User: How does a small antibody domain hold on to a protein surface where oily side chains sit among polar and charged groups that are already comfortable in water? The target is a dinitrogenase iron-molybdenum cofactor biosynthesis protein from the Terrabacteria group, possibly one domain of it, and the binder is a nanobody.

Target sequence: MRIAIPVQNNTKDTKVSTSFGRSPYFLIFDIKENVTQYIVNTAKDAQGGAGIKASQIIIDNKADVVITPQCGNNAYEVLKEAGIEVLESKGDIVEKNIIYYQNQKLNSLTDVHAGFHGAK

Starting nanobody: QVQLQESGGGLVQPGGSLRLSCAASGTIANILLMGWYRQAPGKERELVASISSSGYSAYAESVEGRFTISRDNVKNTLYLQMNSLKPEDTAMYYCRDSSSTSWGQGTQVTVSS

Backbone model:
Amino acid sequence: MRIAIPVQNNTKDTKVSTSFGRSPYFLIFDIKENVTQYIVNTAKDAQGGAGIKASQIIIDNKADVVITPQCGNNAYEVLKEAGIEVLESKGDIVEKNIIYYQNQKLNSLTDVHAGFHGAK
Amino acid sequence: QVQLQESGGGLVQPGGSLRLSCAASGTIANILLMGWYRQAPGKERELVASISSSGYSAYAESVEGRFTISRDNVKNTLYLQMNSLKPEDTAMYYCRDSSSTSWGQGTQVTVSS
């Protein structure tokens, strides 16, 4: 089980990024091995389609789950079609969101259209 | 990078209790996530419990209500209190932090009638 989270920087004190497609990094956490990796999000500077390109980076890194405050419809469909679960983050503390996931306390992002989350 | 040493395993009867310890070579206060894992012979290693730097915890369904993960930042030690032990809890137990690149030797827990 590998969890992907958009994050602001590549340090242990990093926070969840409010942008999915243009986040500076993705944190990849492997639950089975308890290993954290940081991936540079090369999509962040794309002229267009940043969310779709970021989704492909997530797929290429073998994520099974994405935890994010928001995700565009096109990116969501790419992730869903790849069999990746997309969950709405609660707050910006990375490790807290990982614990929430492990406790089954996170909602599917598809439910988020009824509740607003994120900045532009 | 801190180094972790597991201890506290042993042989116990079903329904018994054990407390596992994970001694760290340095401060654990800044470690994002720590966890206990176990591996039975012929099975894949599985997460048993995890705890955040803030003290939030999660448990595998098979141990919820019986096991308690905790940490002591003064002693730099992670604990697993195991109550109501069952034969299926028999395994080698390992502690780990989110920055680790290798597994320790572990501590054996054996629950036999």

Expert: It has to cover oily surface while replacing the hydrogen bonds that buried polar groups lose. All structures and binding effects here are computed estimates, unconfirmed by experiment. Numbering is sequential along each chain, not by an antibody scheme. Each trial is compared with the baseline, the best design so far. Initially that is the starting nanobody, which has no reliably predicted binding position.

User: True or false: Y56K, in the binder's CDR2 loop, makes little difference to predicted binding.

Expert: False; predicted binding deteriorates. An aromatic ring gives way to a flexible, positively charged chain, but neither version docks convincingly, so contacts cannot explain the drop.

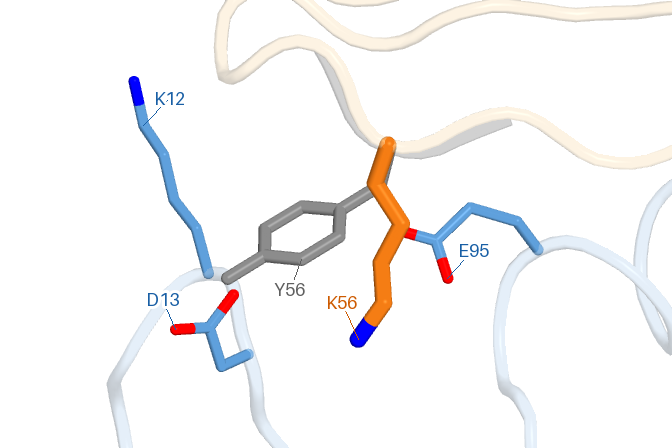
Y56K with target K12, D13 and E95, the old binder overlaid on the new pose; close-ups show old side chains gray, new ones orange and target residues blue. Only one of the repeated predictions is pictured each time, with dashes for its possible hydrogen bonds; a bond that most other predictions lack is treated as absent in the text.

User: What does A58L, also in CDR2, do to binding?

Expert: Nothing notable; predicted binding holds steady. The model now places the binder with L58 against target I99, Y100, N103 and K105. Leucine offers more oily surface than alanine, but without a clear gain it is not kept.

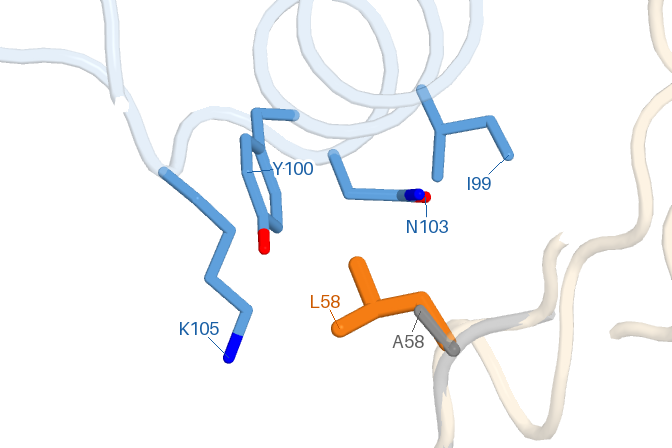
A58L with target I99, Y100, N103 and K105, the old binder overlaid on the new pose.

User: Is Y59Q, next along CDR2, likely to gain or lose affinity?

Expert: It is predicted to gain a great deal. The previously unsettled binder takes up a defined position, with the backbone of Q59 hydrogen-bonding to target K105. Tyrosine has the same backbone, so the benefit may be indirect, perhaps from removing a bulky ring. Y59Q enters the baseline.

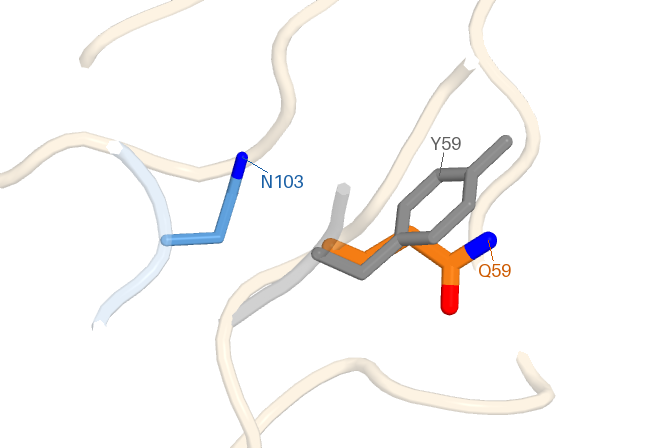
Y59Q with target N103, the old binder overlaid on the new pose.

User: True or false: L32I+S50R, in CDR1 and CDR2, leaves predicted binding much as it is.

Expert: False; predicted binding deteriorates sharply, and the docking becomes unreliable. In the baseline, binder L32 rests against target F29 and I98 and bonds through its backbone to target N34, while binder S50 hydrogen-bonds to target Q102 and N103. Arginine may be too long for that polar spot, though isoleucine's different branching could also contribute.

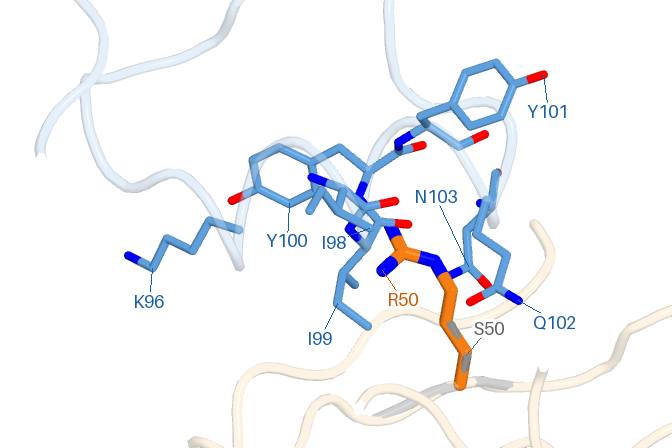
S50R overlaid on the earlier pose, with target K96 and I98 through N103.

User: What does I31L+L32Q, both in CDR1, do?

Expert: Predicted binding stays about level, although the binder shifts. Its residue 31 loses a faint contact with target N34. Q32 leaves target F29 and I98 to lie against K12 and E95, bonding to the K12 backbone. Binder L33 and Y37 find new hydrogen bonds while S50 loses its bond to target N103, so gains and losses may cancel. The baseline stands.

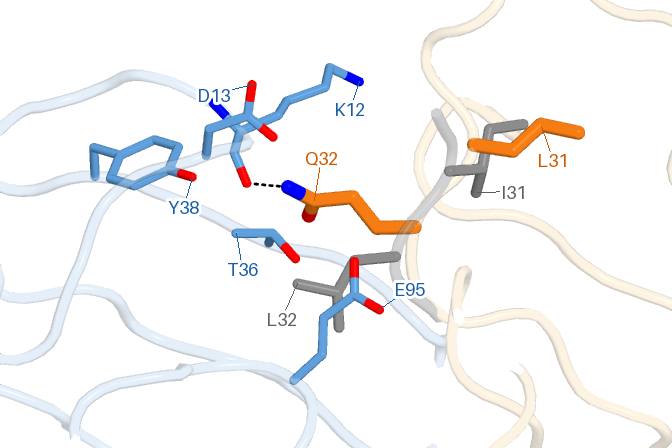
I31L+L32Q with target K12, D13, T36, Y38 and E95, the old binder overlaid on the new pose.

User: Should Y56R gain or lose affinity?

Expert: It is expected to lose heavily. Binder Y56 lies against target I93, E95 and K96, whereas the arginine variant has no dependable placement. A flat ring probably suits the isoleucine and the carbon stems of the charged residues better than a flexible cation does, consistent with Y56K.

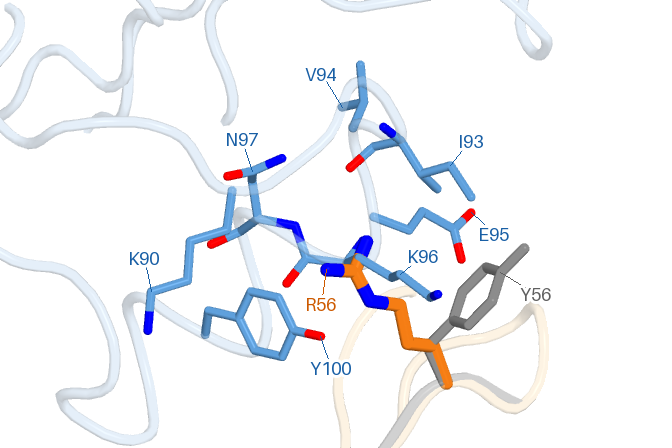
Y56R overlaid on the earlier pose, with target K90, I93 through N97 and Y100.

User: True or false: S57T+S98G, in CDR2 and CDR3, hardly alters predicted binding.

Expert: False; predicted binding declines. Binder S57 only brushes target I99, and T57 gains a backbone bond to target N103. However, binder S98 touches target I31 and bonds to its backbone, while G98 pairs backbone to backbone with target N34 instead. The binder shifts and its L32 loses target F29 and N34, which may outweigh the new bonds. Neither change is kept.

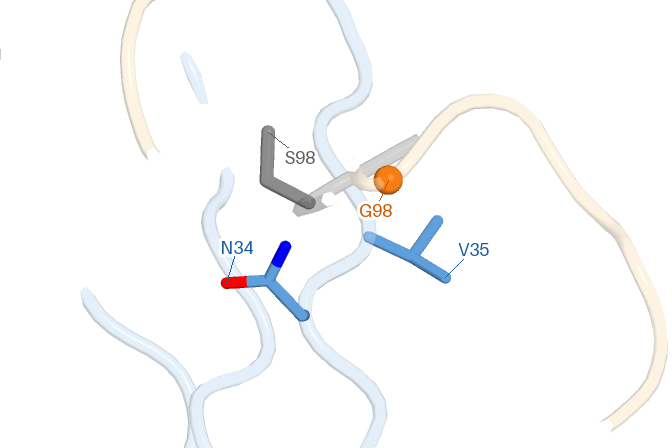
S98G with target N34 and V35, the old binder overlaid on the new pose.

User: What does L33Y+S54H, in CDR1 and CDR2, do?

Expert: It greatly weakens predicted binding. Binder L33 sits among target F29, I31, I98 and I99; tyrosine keeps all but I31, and neighboring binder L32 loses its hold on target F29 and N34. H54 still hydrogen-bonds to target E95 but lacks the backbone bond that S54 makes there. Either larger side chain could be crowding its site.

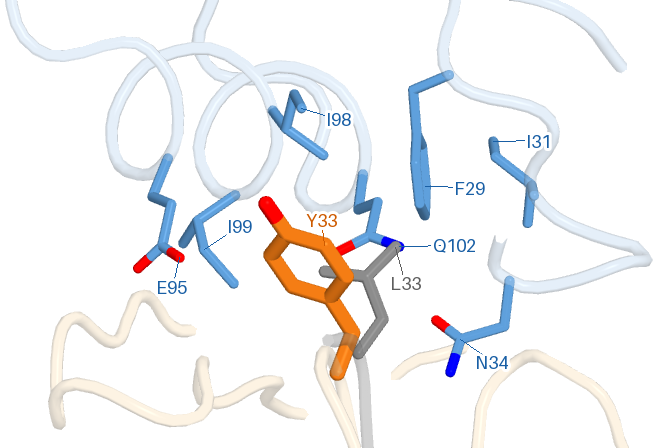
L33Y with target F29, I31, N34, E95, I98, I99 and Q102.

User: Is S54N+S57N, both in CDR2, likely to gain or lose affinity?

Expert: The prediction is a large loss, with no trustworthy docking left. Binder S54 holds target E95 through both hydroxyl and backbone, while S57 just grazes target I99. Asparagine is also polar, but its longer reach may spoil the geometry at either position.

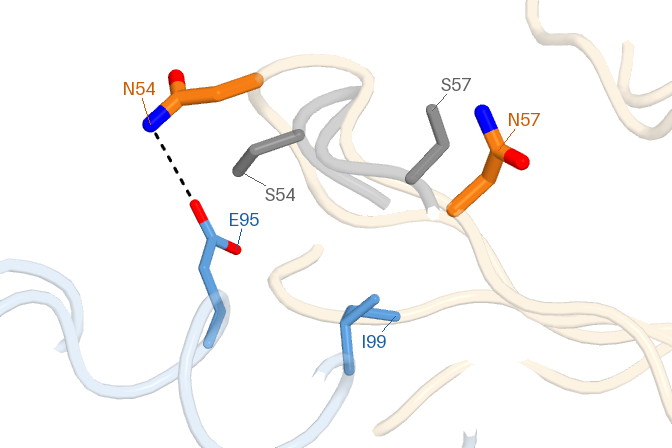
S54N+S57N with target E95 and I99.

User: True or false: S54G alone has little effect on predicted binding.

Expert: False; predicted binding worsens. Glycine keeps only a slight touch on target E95, losing the backbone bond as well as the side-chain one. This isolated change suggests that serine both bonds to the carboxylate and helps position the loop.

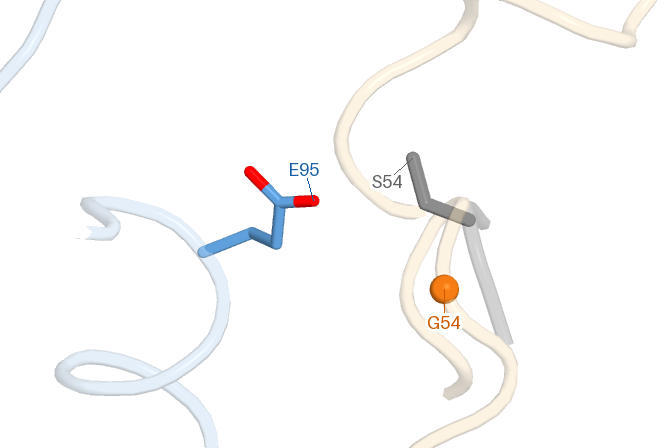
S54G with target E95.

User: What does S52V+S54D, again in CDR2, do?

Expert: It weakens predicted binding. Binder S52 hydrogen-bonds to target E95 and touches I99; valine retains only I99. D54 trades its bonds to target E95 for a salt bridge with K96, and the binder shifts. That bridge apparently cannot repay the loss of hydrogen-bond donors around the glutamate.

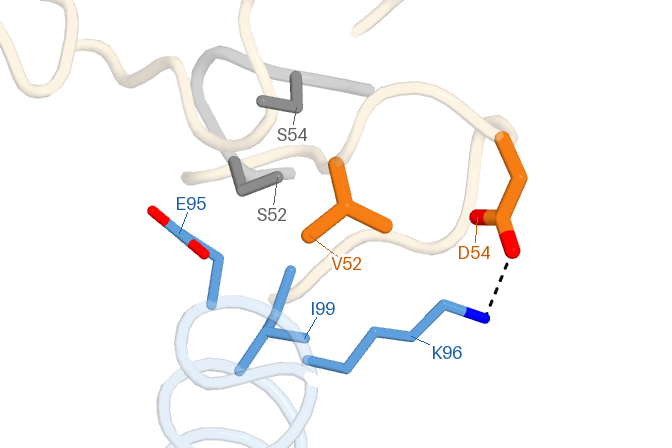
S52V+S54D with target E95, K96 and I99.

User: Should S53G, between those serines, gain or lose affinity?

Expert: It is predicted to lose substantially. The hydrogen bond from binder S53 to target E95 disappears and the binder moves. Its L32 releases target F29 and N34, although framework residue E44 gains a salt bridge with target K32. The missing bond may matter, or glycine may make the loop too flexible.

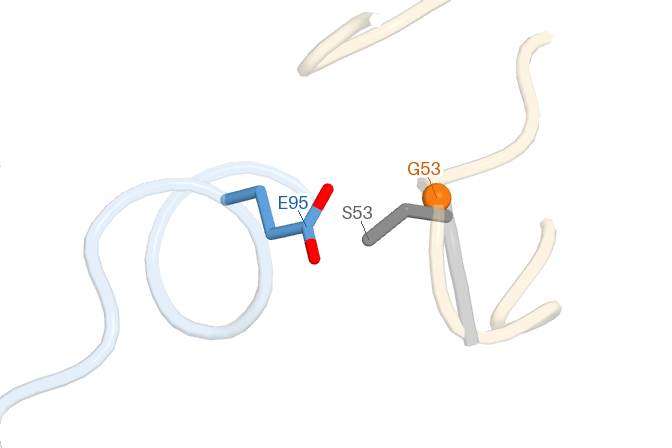
S53G with target E95, the old binder overlaid on the new pose.

User: True or false: S53L+S98N changes predicted binding very little.

Expert: False; predicted binding improves greatly. L53 also gives up the bond to target E95, merely skimming it, so that bond is dispensable here and flexibility becomes the likelier explanation for S53G. N98 preserves the serine's contacts with target I31 and adds contact and a hydrogen bond with target N34. Binder S99 now bonds to the backbone of target K32. The amide's reach plausibly helps, but credit belongs to the pair, and both join the baseline.

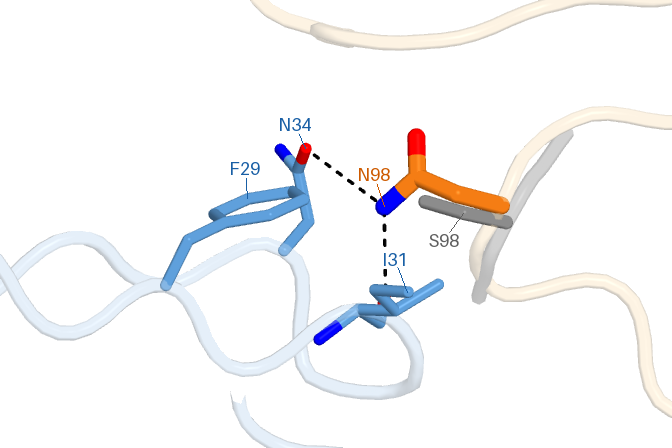
S98N with target F29, I31 and N34.

User: What does A29S+S50N, in CDR1 and CDR2, do?

Expert: It strengthens predicted binding. Binder residue 29 makes no lasting target contact either way. N50 keeps the bonds to target Q102 and N103, and now also touches I99 and bonds to its backbone. Binder A58 gains contact with target Y100 and a backbone bond to N103. The contacts point toward N50, though it is not tested alone. Both changes are carried forward.

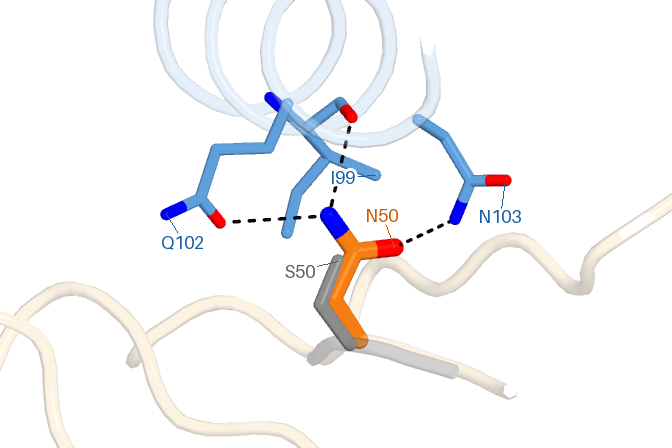
S50N with target I99, Q102 and N103.

User: Is N30Y, in CDR1, likely to gain or lose affinity?

Expert: Likely neither; predicted affinity holds. Either residue bonds to target N34 through its backbone, which probably explains why the side chain matters little. The baseline keeps N30.

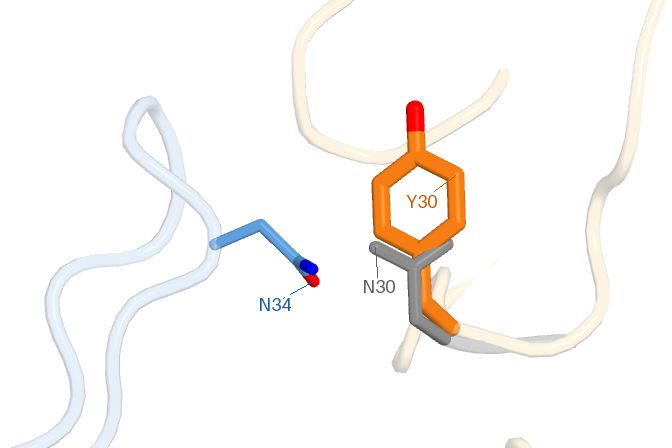
N30Y with target N34.

User: True or false: L33Y+Y56L makes little difference to predicted binding.

Expert: False; predicted binding falls steeply. Y33 still meets target F29, I98 and I99 but loses leucine's contact with Q102. L56 touches only target K96, abandoning I93 and E95. Binder S52 and the S54 backbone also lose bonds to target E95, and A58 its bond to N103. The swap seems to unseat CDR2, though the blame cannot be divided.

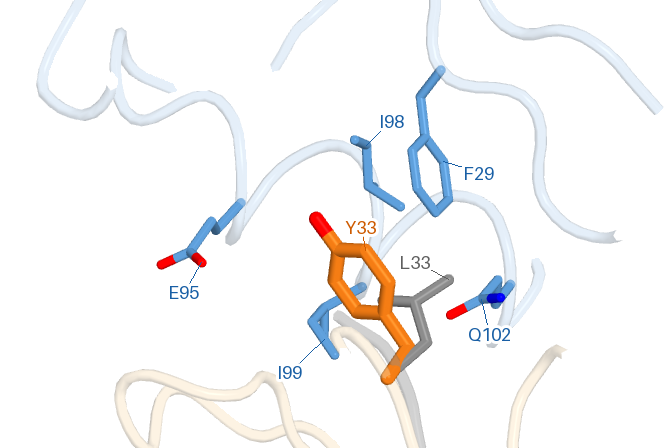
L33Y with target F29, E95, I98, I99 and Q102.

User: What does returning to serines with N50S+N98S do?

Expert: It markedly weakens predicted binding. S50 still bonds to target Q102 and N103 but lets go of I99, and S98 keeps target I31 but loses N34. The added hydrogen bonds from binder A58 and S99 vanish too. Since S29 and L53 remain, this supports the asparagines as a pair, probably because they reach partners that serine cannot.

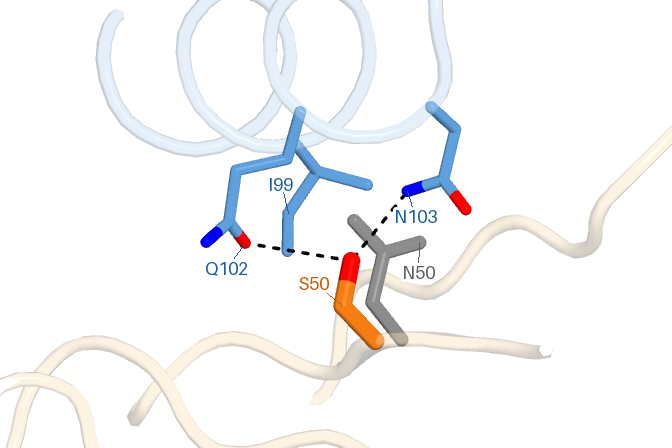
N50S with target I99, Q102 and N103.

User: On the present baseline, should Y56R gain or lose affinity?

Expert: A large loss is again predicted. Tyrosine's contacts with target I93, E95 and K96 give way to an uncertain placement, so the improvements elsewhere do not appear to make the ring expendable.

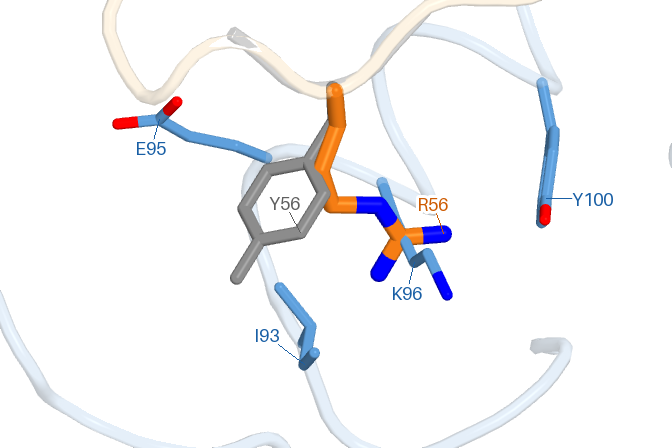
Y56R overlaid on the earlier pose, with target I93, E95, K96 and Y100.

User: Which design comes out best, and what does this target want?

Expert: The best carries A29S+S50N+S53L+Y59Q+S98N. It has a confidently modelled interface and far better predicted binding than the start.

Final sequence: QVQLQESGGGLVQPGGSLRLSCAASGTISNILLMGWYRQAPGKERELVANISLSGYSAQAESVEGRFTISRDNVKNTLYLQMNSLKPEDTAMYYCRDNSSTSWGQGTQVTVSS

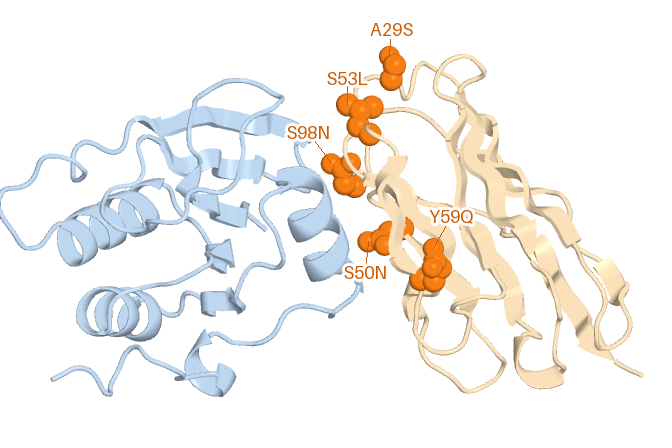
The final complex, target pale blue and binder pale orange, with side chains that differ from the start as orange spheres.

The predictions favor a snug oily center with well-spaced, neutral hydrogen-bonding groups around it. Binder L32 and L33 cover target F29, with L33 extending to I98 and I99, while the aromatic Y56 spans target I93, E95 and K96. Small hydroxyls at binder 52 and 54 hold target E95. Asparagine suits binder 50, facing target I99, Q102 and N103, and binder 98, facing target I31 and N34.

Glutamine is favored over tyrosine at binder 59, whose backbone meets target K105, as does a salt bridge from framework E64. Binder 30 and 58 also bond through their backbones and tolerate the larger side chains tried.

The predictions argue against positive charge at binder 56 and glycine at 53 or 54. Less certainly, because they come only in pairs, they disfavor tyrosine at 33, arginine at 50, valine at 52 and larger or acidic residues at 54.